Mutating a minibinder against a YgjP-like metallopeptidase domain

The target is a YgjP-like metallopeptidase domain-containing protein from Prevotellaceae, and the binder has 65 residues.

Target sequence: MRFYITPEFSITTDLLQLHIQLQTQKEVAQVKGILGDVTLLLPGSFDFEQETKQEWLNKVIVEILRNQCKYLISPIVQERSSSAGVELKRVTYKDVNSRWGSCSSLGNVNFNVWLLLAPRELVDYVVCHELAHLKEMNHSSNFWLEVDRIMCSKAGSSKVLDKRMNKFAKTLRALGRYR

Starting design: MEELELEIEIPIPNKSDEEAIKNPKKKKIIETKTDDGDKKEIYYLNKKGEWVPFMKMITKRRKKK

Structure prediction before any mutation:
Amino acid sequence: MRFYITPEFSITTDLLQLHIQLQTQKEVAQVKGILGDVTLLLPGSFDFEQETKQEWLNKVIVEILRNQCKYLISPIVQERSSSAGVELKRVTYKDVNSRWGSCSSLGNVNFNVWLLLAPRELVDYVVCHELAHLKEMNHSSNFWLEVDRIMCSKAGSSKVLDKRMNKFAKTLRALGRYR
Amino acid sequence: MEELELEIEIPIPNKSDEEAIKNPKKKKIIETKTDDGDKKEIYYLNKKGEWVPFMKMITKRRKKK
Repeated sequence: MRFYITPEFSITTDLLQLHIQLQTQKEVAQVKGILGDVTLLLPGSFDFEQETKQEWLNKVIVEILRNQCKYLISPIVQERSSSAGVELKRVTYKDVNSRWGSCSSLGNVNFNVWLLLAPRELVDYVVCHELAHLKEMNHSSNFWLEVDRIMCSKAGSSKVLDKRMNKFAKTLRALGRYR
Repeated sequence: MEELELEIEIPIPNKSDEEAIKNPKKKKIIETKTDDGDKKEIYYLNKKGEWVPFMKMITKRRKKK
């Protein structure tokens, strides 16, 4: 996932607002704000047109997202793990191209940092999806019932949200195709 | 009610440091708990064997007024 970042770049989603401002008082980049509402401050002299600066900015954005995931997604994970009656060993947030999350049988759960951009309902679905893997490794009918149970939803709700998540994923990849 | 305040300082890399950040030999992360929050520092190892700073993150818990 990679964006072309300009001073007008922003993230405005259910969980996160991120905006860019230019500053004249410091020659370093800064991020300031509160949980879920942050500003990336860049020097007014910053050259957005340099490819190496774009590569750097995208790495900066990933680390901001990872930090915010720790505080914005982890409470959802904790709430749903309690509802699922499972105990997790470790929750981490990674930038990967292939999936929104993964879960090992040992209780190591990983989520994609870009999940933070999804609507809250889809974030909740992905969390419950990975937690269901602690009981059902395959995507059988029992797996989807387990996701529905952890979500506290009617049977079939998880499959509807899975389709919506696939559509969101396609939209996000199209927006993040800059290379 | 507590607010989580975030302050991150990120040095703008010079040309040689950009390569270390793009294609690092190794990555080092130092995490420290503080009295009121967390501190996280990220470094990349360049070809000269020097650790280039990438990011220093400070998260603080503050009471609302």

All structures here are computed, and every statement about binding comes from a prediction of the interface rather than a measurement.

The binder's first strand pairs with a target strand: its Leu4, Leu6, Ile8 and Ile10 form backbone hydrogen bonds with target Leu35, Gly33, Val31 and Ala29, respectively. The following loop lays Ile12 and Pro13 against target Trp56. The binder's first helix and fourth strand cover the helical surface running from target Thr52 to Tyr71. Each design below mutates the working design, meaning the best binder so far, and is compared with it.

1. Leu4Glu/Gly37Ser ranks far worse, and the starting design is kept. Binder Leu4 rests against target Leu35 and Tyr71, whereas Gly37, in the third strand, has no lasting contact with the target. The mutant cannot be placed on the target with confidence. A charge in that hydrophobic patch is a plausible cause, though the serine could also disturb the binder's fold.

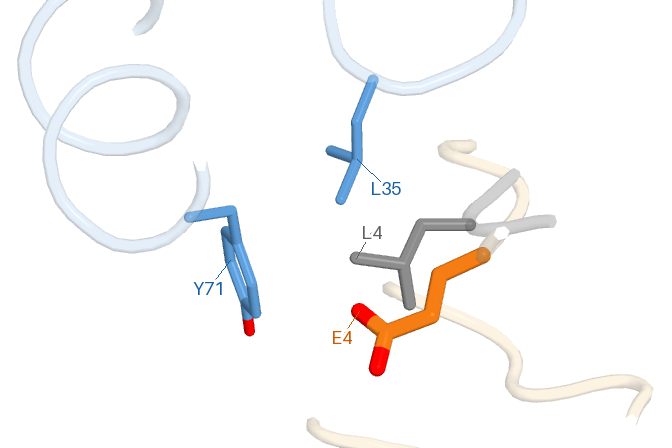
Leu4Glu near target Leu35 and Tyr71, with the old side chain in gray, the new one in orange and target residues in blue. Here and below, any dashes link polar atoms that lie close in one sampled model; the description keeps to bonds found in a majority of the models.

2. Ile10Ala is expected to be a much stronger binder and becomes the working design. The isoleucine touches target Ala29, Trp56 and Val60; alanine keeps only the Trp56 contact and the backbone bond to Ala29. Elsewhere, binder Leu6 reaches target Asn67 and binder Glu9 hydrogen-bonds to target Gln30. Removing an awkwardly shaped side chain may let the strand settle more comfortably.

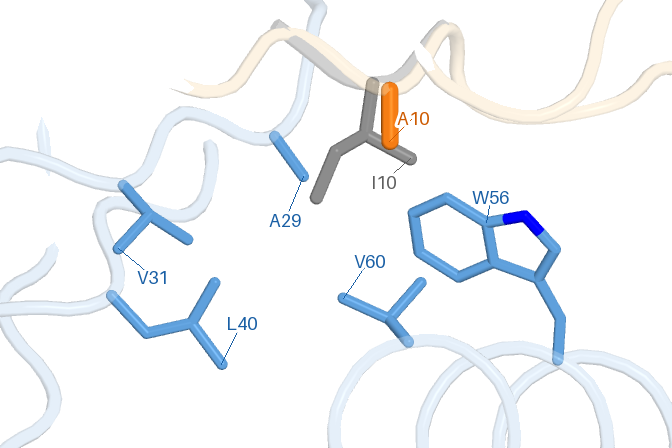
Ile10Ala among target Ala29, Val31, Leu40, Trp56 and Val60.

3. With Glu5Leu/Glu9Gln, predicted affinity is about the same, so neither mutation is kept. Binder position 5 only grazes target Gly33 and Ile34 with either side chain. Binder Glu9 has a salt bridge to target Lys26, a hydrogen bond to Gln30 and contact with Val28, while glutamine simply leans on Gln30. These polar links appear dispensable, as is common on exposed surfaces where water competes.

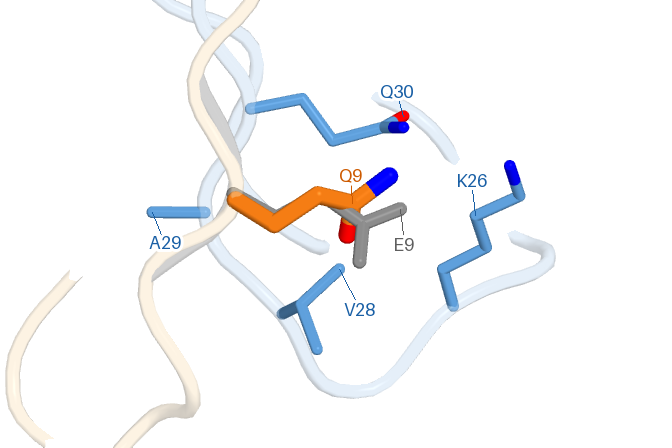
Glu9Gln beside target Lys26, Val28 and Gln30.

4. Ala10Leu ranks about level with the working design, and alanine stays. Leucine adds target Ala29, Gln30 and Val60 to the Trp56 contact, while binder Glu9 loses its polar links. A large residue evidently fits here. Isoleucine's difficulty may therefore be its shape, since it branches right next to the backbone and leucine branches farther out.

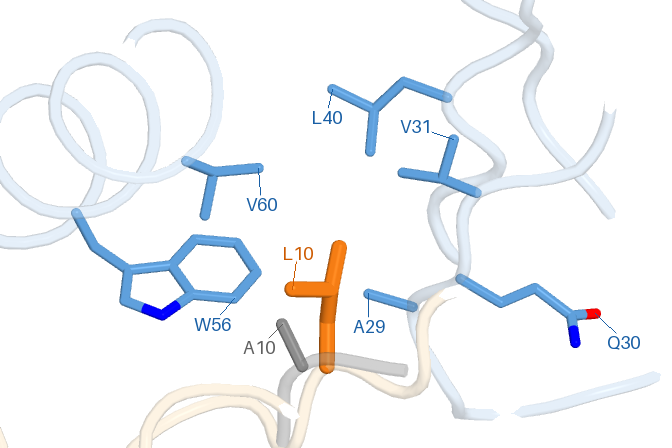
Ala10Leu among target Ala29, Gln30, Trp56 and Val60.

5. Leu6Ala/Asp38Phe is expected to be a weaker binder and is dropped. At binder position 6, alanine keeps the backbone bond to target Gly33 but cannot reach Asn67. In the third strand, phenylalanine gives up the aspartate's hydrogen bond to target Tyr71 and only brushes Lys70 and Tyr71. Either loss could account for the decline.

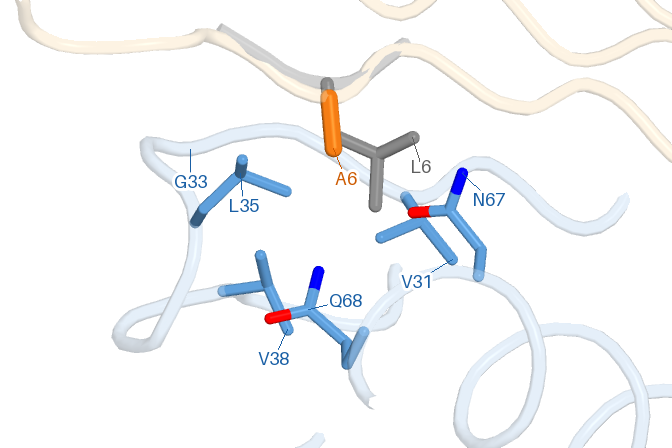
Leu6Ala near target Gly33, Leu35, Val38 and Asn67.

6. Predicted affinity is higher for Leu6Ile/Thr59Val, which becomes the working design. Where binder Leu6 touches target Asn67, isoleucine nestles against Gly33, Ile34, Leu35 and Val38, a largely nonpolar patch. In the fourth strand, valine meets target Tyr71 as threonine does, with a methyl replacing the hydroxyl. Both mutations offer plausible hydrophobic gains, and their contributions cannot be separated.

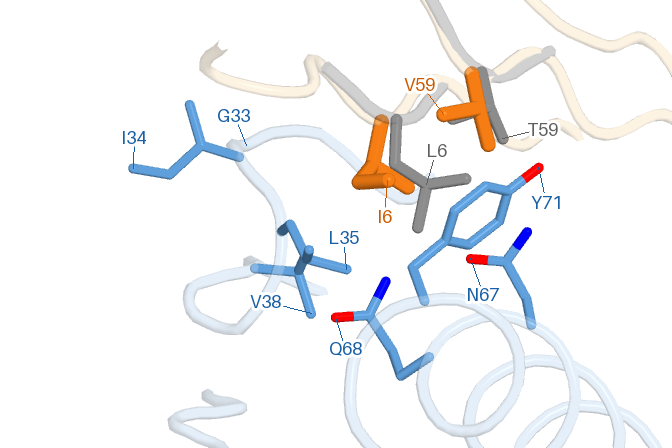
Leu6Ile and Thr59Val with target Gly33, Ile34, Leu35, Val38, Asn67 and Tyr71.

7. Pro11Phe/Lys22Arg leaves the ranking essentially unchanged and is not adopted. Proline in the binder's loop hardly meets target Val28 and Trp56. With phenylalanine, the backbone there hydrogen-bonds to Trp56, but binder Pro13 loses its bond to target Lys53, perhaps an even trade. In the first helix, arginine preserves the salt bridge to target Glu55 and also lies against that residue.

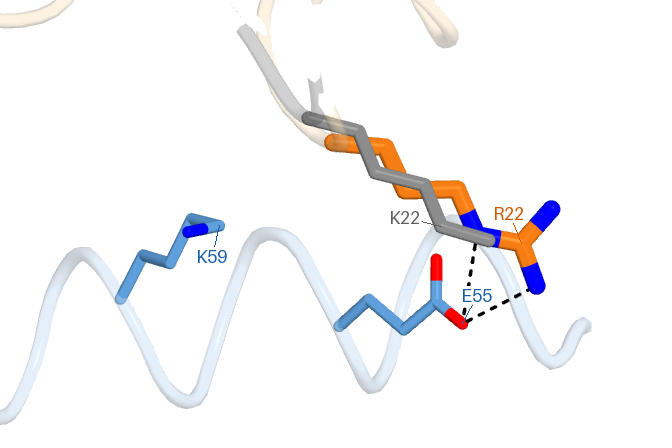
Lys22Arg near target Glu55 and Lys59.

8. Phe54Leu/Met55Leu ranks worse, so both original fourth-strand residues stay. Binder Phe54 spans target Trp56, Lys59, Val60 and Glu63, whereas leucine reaches only Lys59. At binder position 55, leucine keeps target Glu63 but loses Val60. A broad ring and a long, flexible side chain seem to cover this helix better than a pair of leucines, although neither mutation is tested alone.

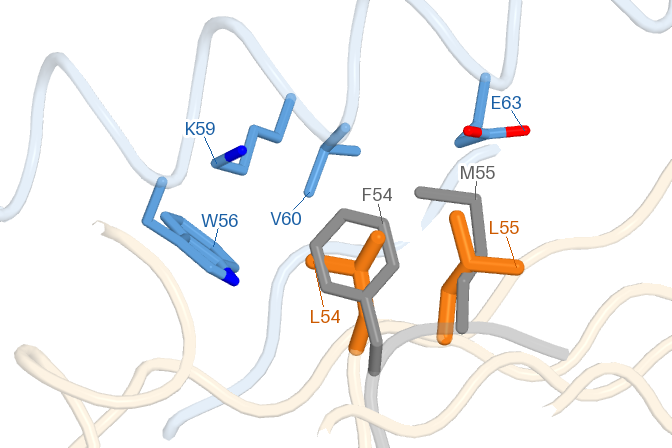
Phe54Leu and Met55Leu against target Trp56, Lys59, Val60 and Glu63.

9. Lys22Arg alone makes no appreciable difference to predicted affinity, and lysine is retained. Either positive side chain forms the salt bridge to target Glu55, so they appear interchangeable. This also suggests that Pro11Phe in design 7 has little effect of its own.

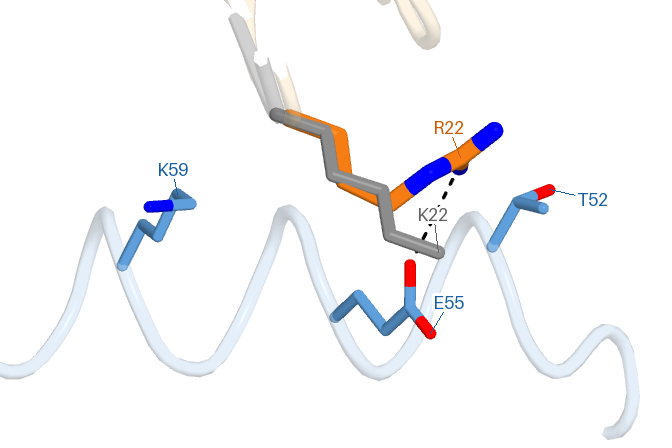
Lys22Arg with target Thr52, Glu55 and Lys59.

10. Predicted affinity is far lower for Ile6Asp/Ala10Ile, which is discarded. No reliable binding arrangement emerges. Aspartate puts a charge where binder Ile6 meets target Ile34, Leu35 and Val38, and it is also a poor strand former. The other mutation restores the isoleucine disfavored in design 2, so both may contribute.

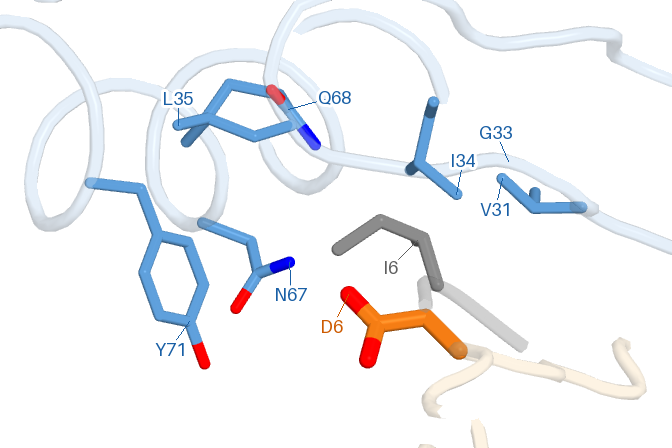
Ile6Asp near target Gly33, Ile34, Leu35 and Asn67.

11. Glu7Gly/Lys40Tyr is expected to bind more weakly and is set aside. Binder Lys40 sits near the like-charged target Arg66; tyrosine removes that pairing and hydrogen-bonds to target Lys70 and Tyr71. Binder position 7 scarcely touches target Val31 before or after, and binder Ala10 loses contact with target Trp56. Glycine's flexibility may loosen the pairing strand, but the tyrosine's separate effect is unknown.

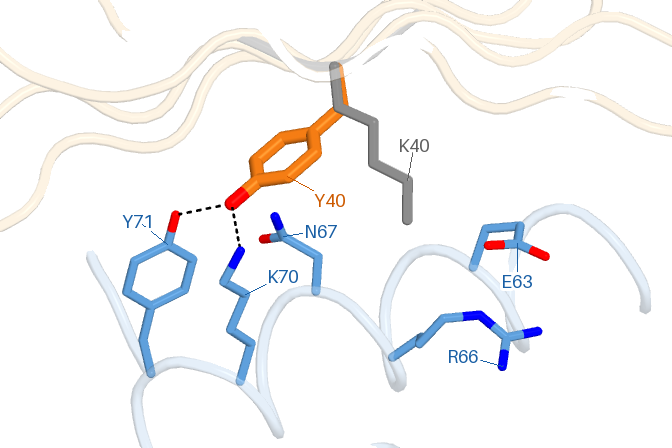
Lys40Tyr near target Arg66, Lys70 and Tyr71.

12. Pro11Tyr/Glu18Gln ranks much the same, and the working design stands. Tyrosine repeats the exchange seen with phenylalanine, gaining a backbone bond to target Trp56 as binder Pro13 loses its bond to target Lys53. In the first helix, glutamine keeps the hydrogen bond to target Thr52 and rests against it, but forfeits the salt bridge to Lys53. That charge pair seems inessential in this combination.

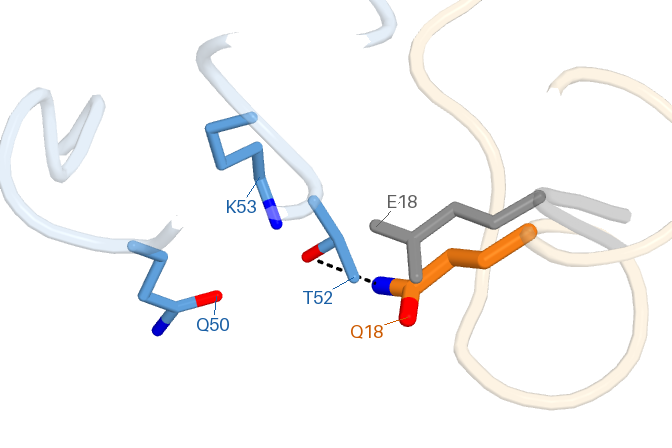
Glu18Gln beside target Thr52 and Lys53.

13. Ile8Lys/Phe54Leu is expected to be a far weaker binder and is rejected. Its position on the target is uncertain. Lysine brings a charge to where binder Ile8 packs against target Val31, while leucine removes the ring covering target Trp56 and Val60. Design 8 still docks with Phe54Leu, which casts suspicion on the lysine or on the two mutations together.

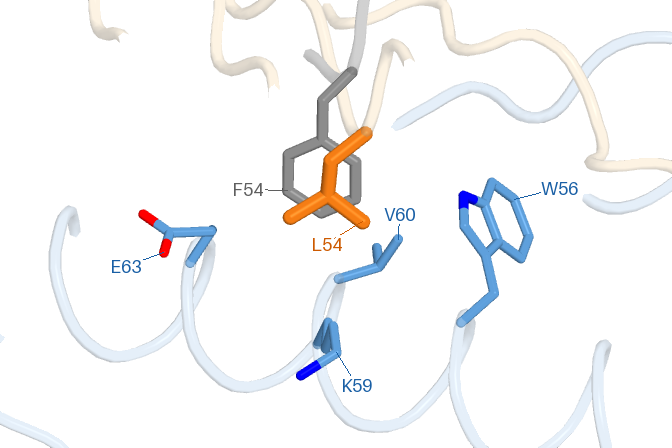
Phe54Leu facing target Trp56, Lys59, Val60 and Glu63.

14. Ile6Leu/Ala10Ile ranks far worse and is not carried forward. Both backbone bonds persist, but binder Leu6 lacks the isoleucine's packing around target Ile34, Leu35 and Val38. Binder Ile10 regains target Ala29 and Val60, as in the starting design. Only Val59 now differs from that start, so the valine apparently cannot make up for reversing these two positions.

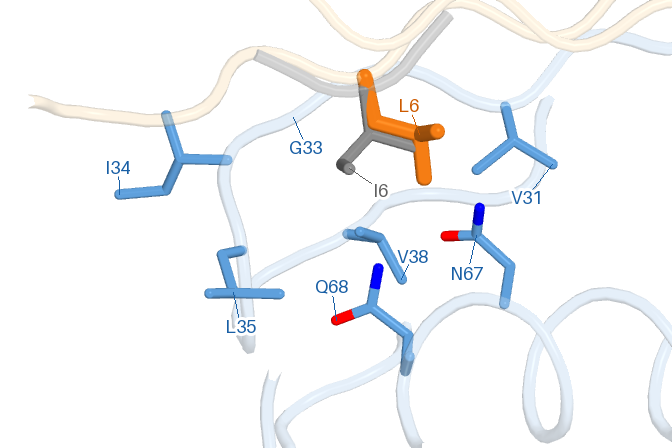
Ile6Leu near target Gly33, Ile34, Leu35 and Val38.

15. Glu3Ile is expected to bind about as well as the working design, which keeps its glutamate. Near the binder's N-terminus, isoleucine turns a glancing contact with target Ile34 into hydrophobic packing. This spot may be too peripheral for the added contact to matter.

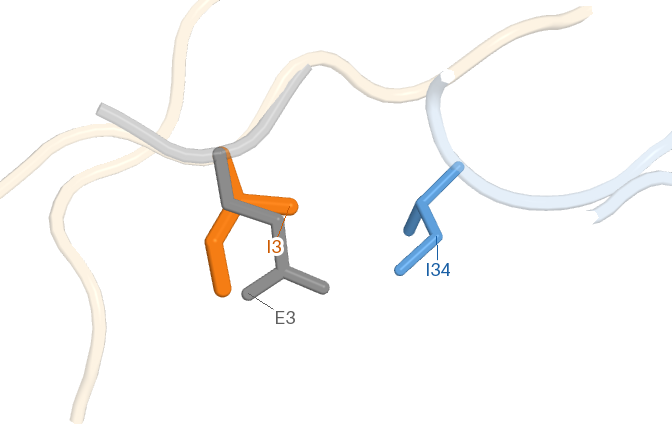
Glu3Ile beside target Ile34.

16. For Glu7Asp, predicted affinity barely moves, and glutamate stays. Binder Glu7 only skims target Val31, whereas the shorter aspartate lies against target Lys32 and forms a salt bridge with it. The new contact looks favorable, so the contacts alone do not explain the unchanged result.

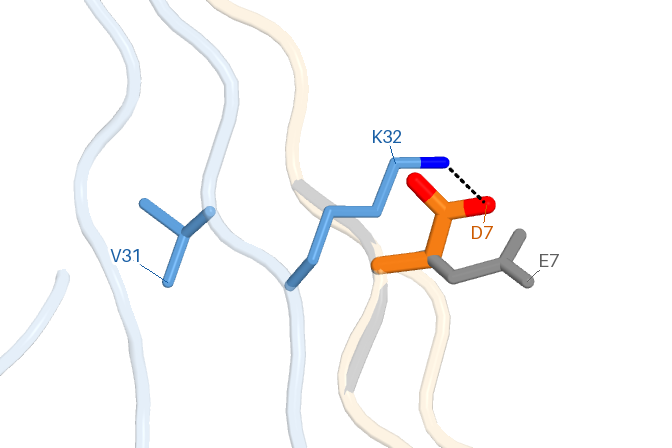
Glu7Asp near target Val31 and Lys32.

The best overall is design 6, which carries Leu6Ile/Ile10Ala/Thr59Val. It has a confidently predicted interface and is expected to be a much stronger binder than the start.

Final design: MEELEIEIEAPIPNKSDEEAIKNPKKKKIIETKTDDGDKKEIYYLNKKGEWVPFMKMIVKRRKKK

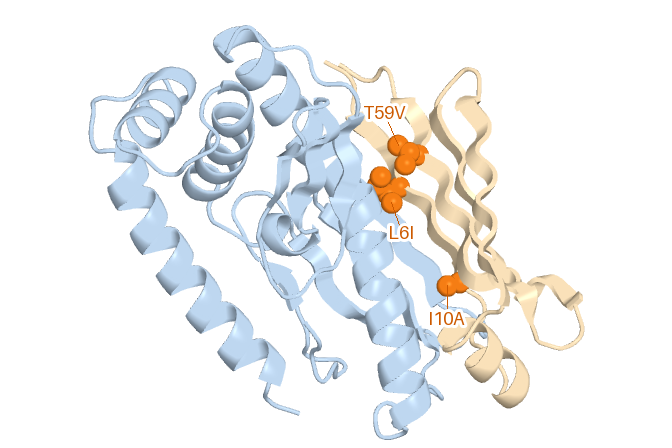
The whole final complex, with the target in pale blue, the binder in pale orange and side chains that differ from the start as orange spheres.

The predictions favor a binder that pairs a strand with target Ala29 to Leu35 and holds it there with nonpolar side chains: leucine at binder position 4 and isoleucine at 6 and 8. Every design that puts a charge at one of these positions ranks far worse, though each also carries a second mutation. The clearest single lesson is at binder position 10, facing target Trp56, where alanine or leucine is favored and isoleucine is best avoided.

On the target's helical surface, the predictions favor keeping binder Phe54 and Met55 over target Val60 and Glu63. The best design also has Ile12, Pro13 and Ile21 around target Trp56, all untested by mutation, and Val59 and Asp38 at target Tyr71. Glycine in the pairing strand warrants caution. Binder positions 3, 5, 9, 11, 18 and 22 tolerate the substitutions tried, and an extra salt bridge at position 7 brings no predicted gain. Well-fitting hydrophobic side chains appear to matter more on this target than added contacts around the rim.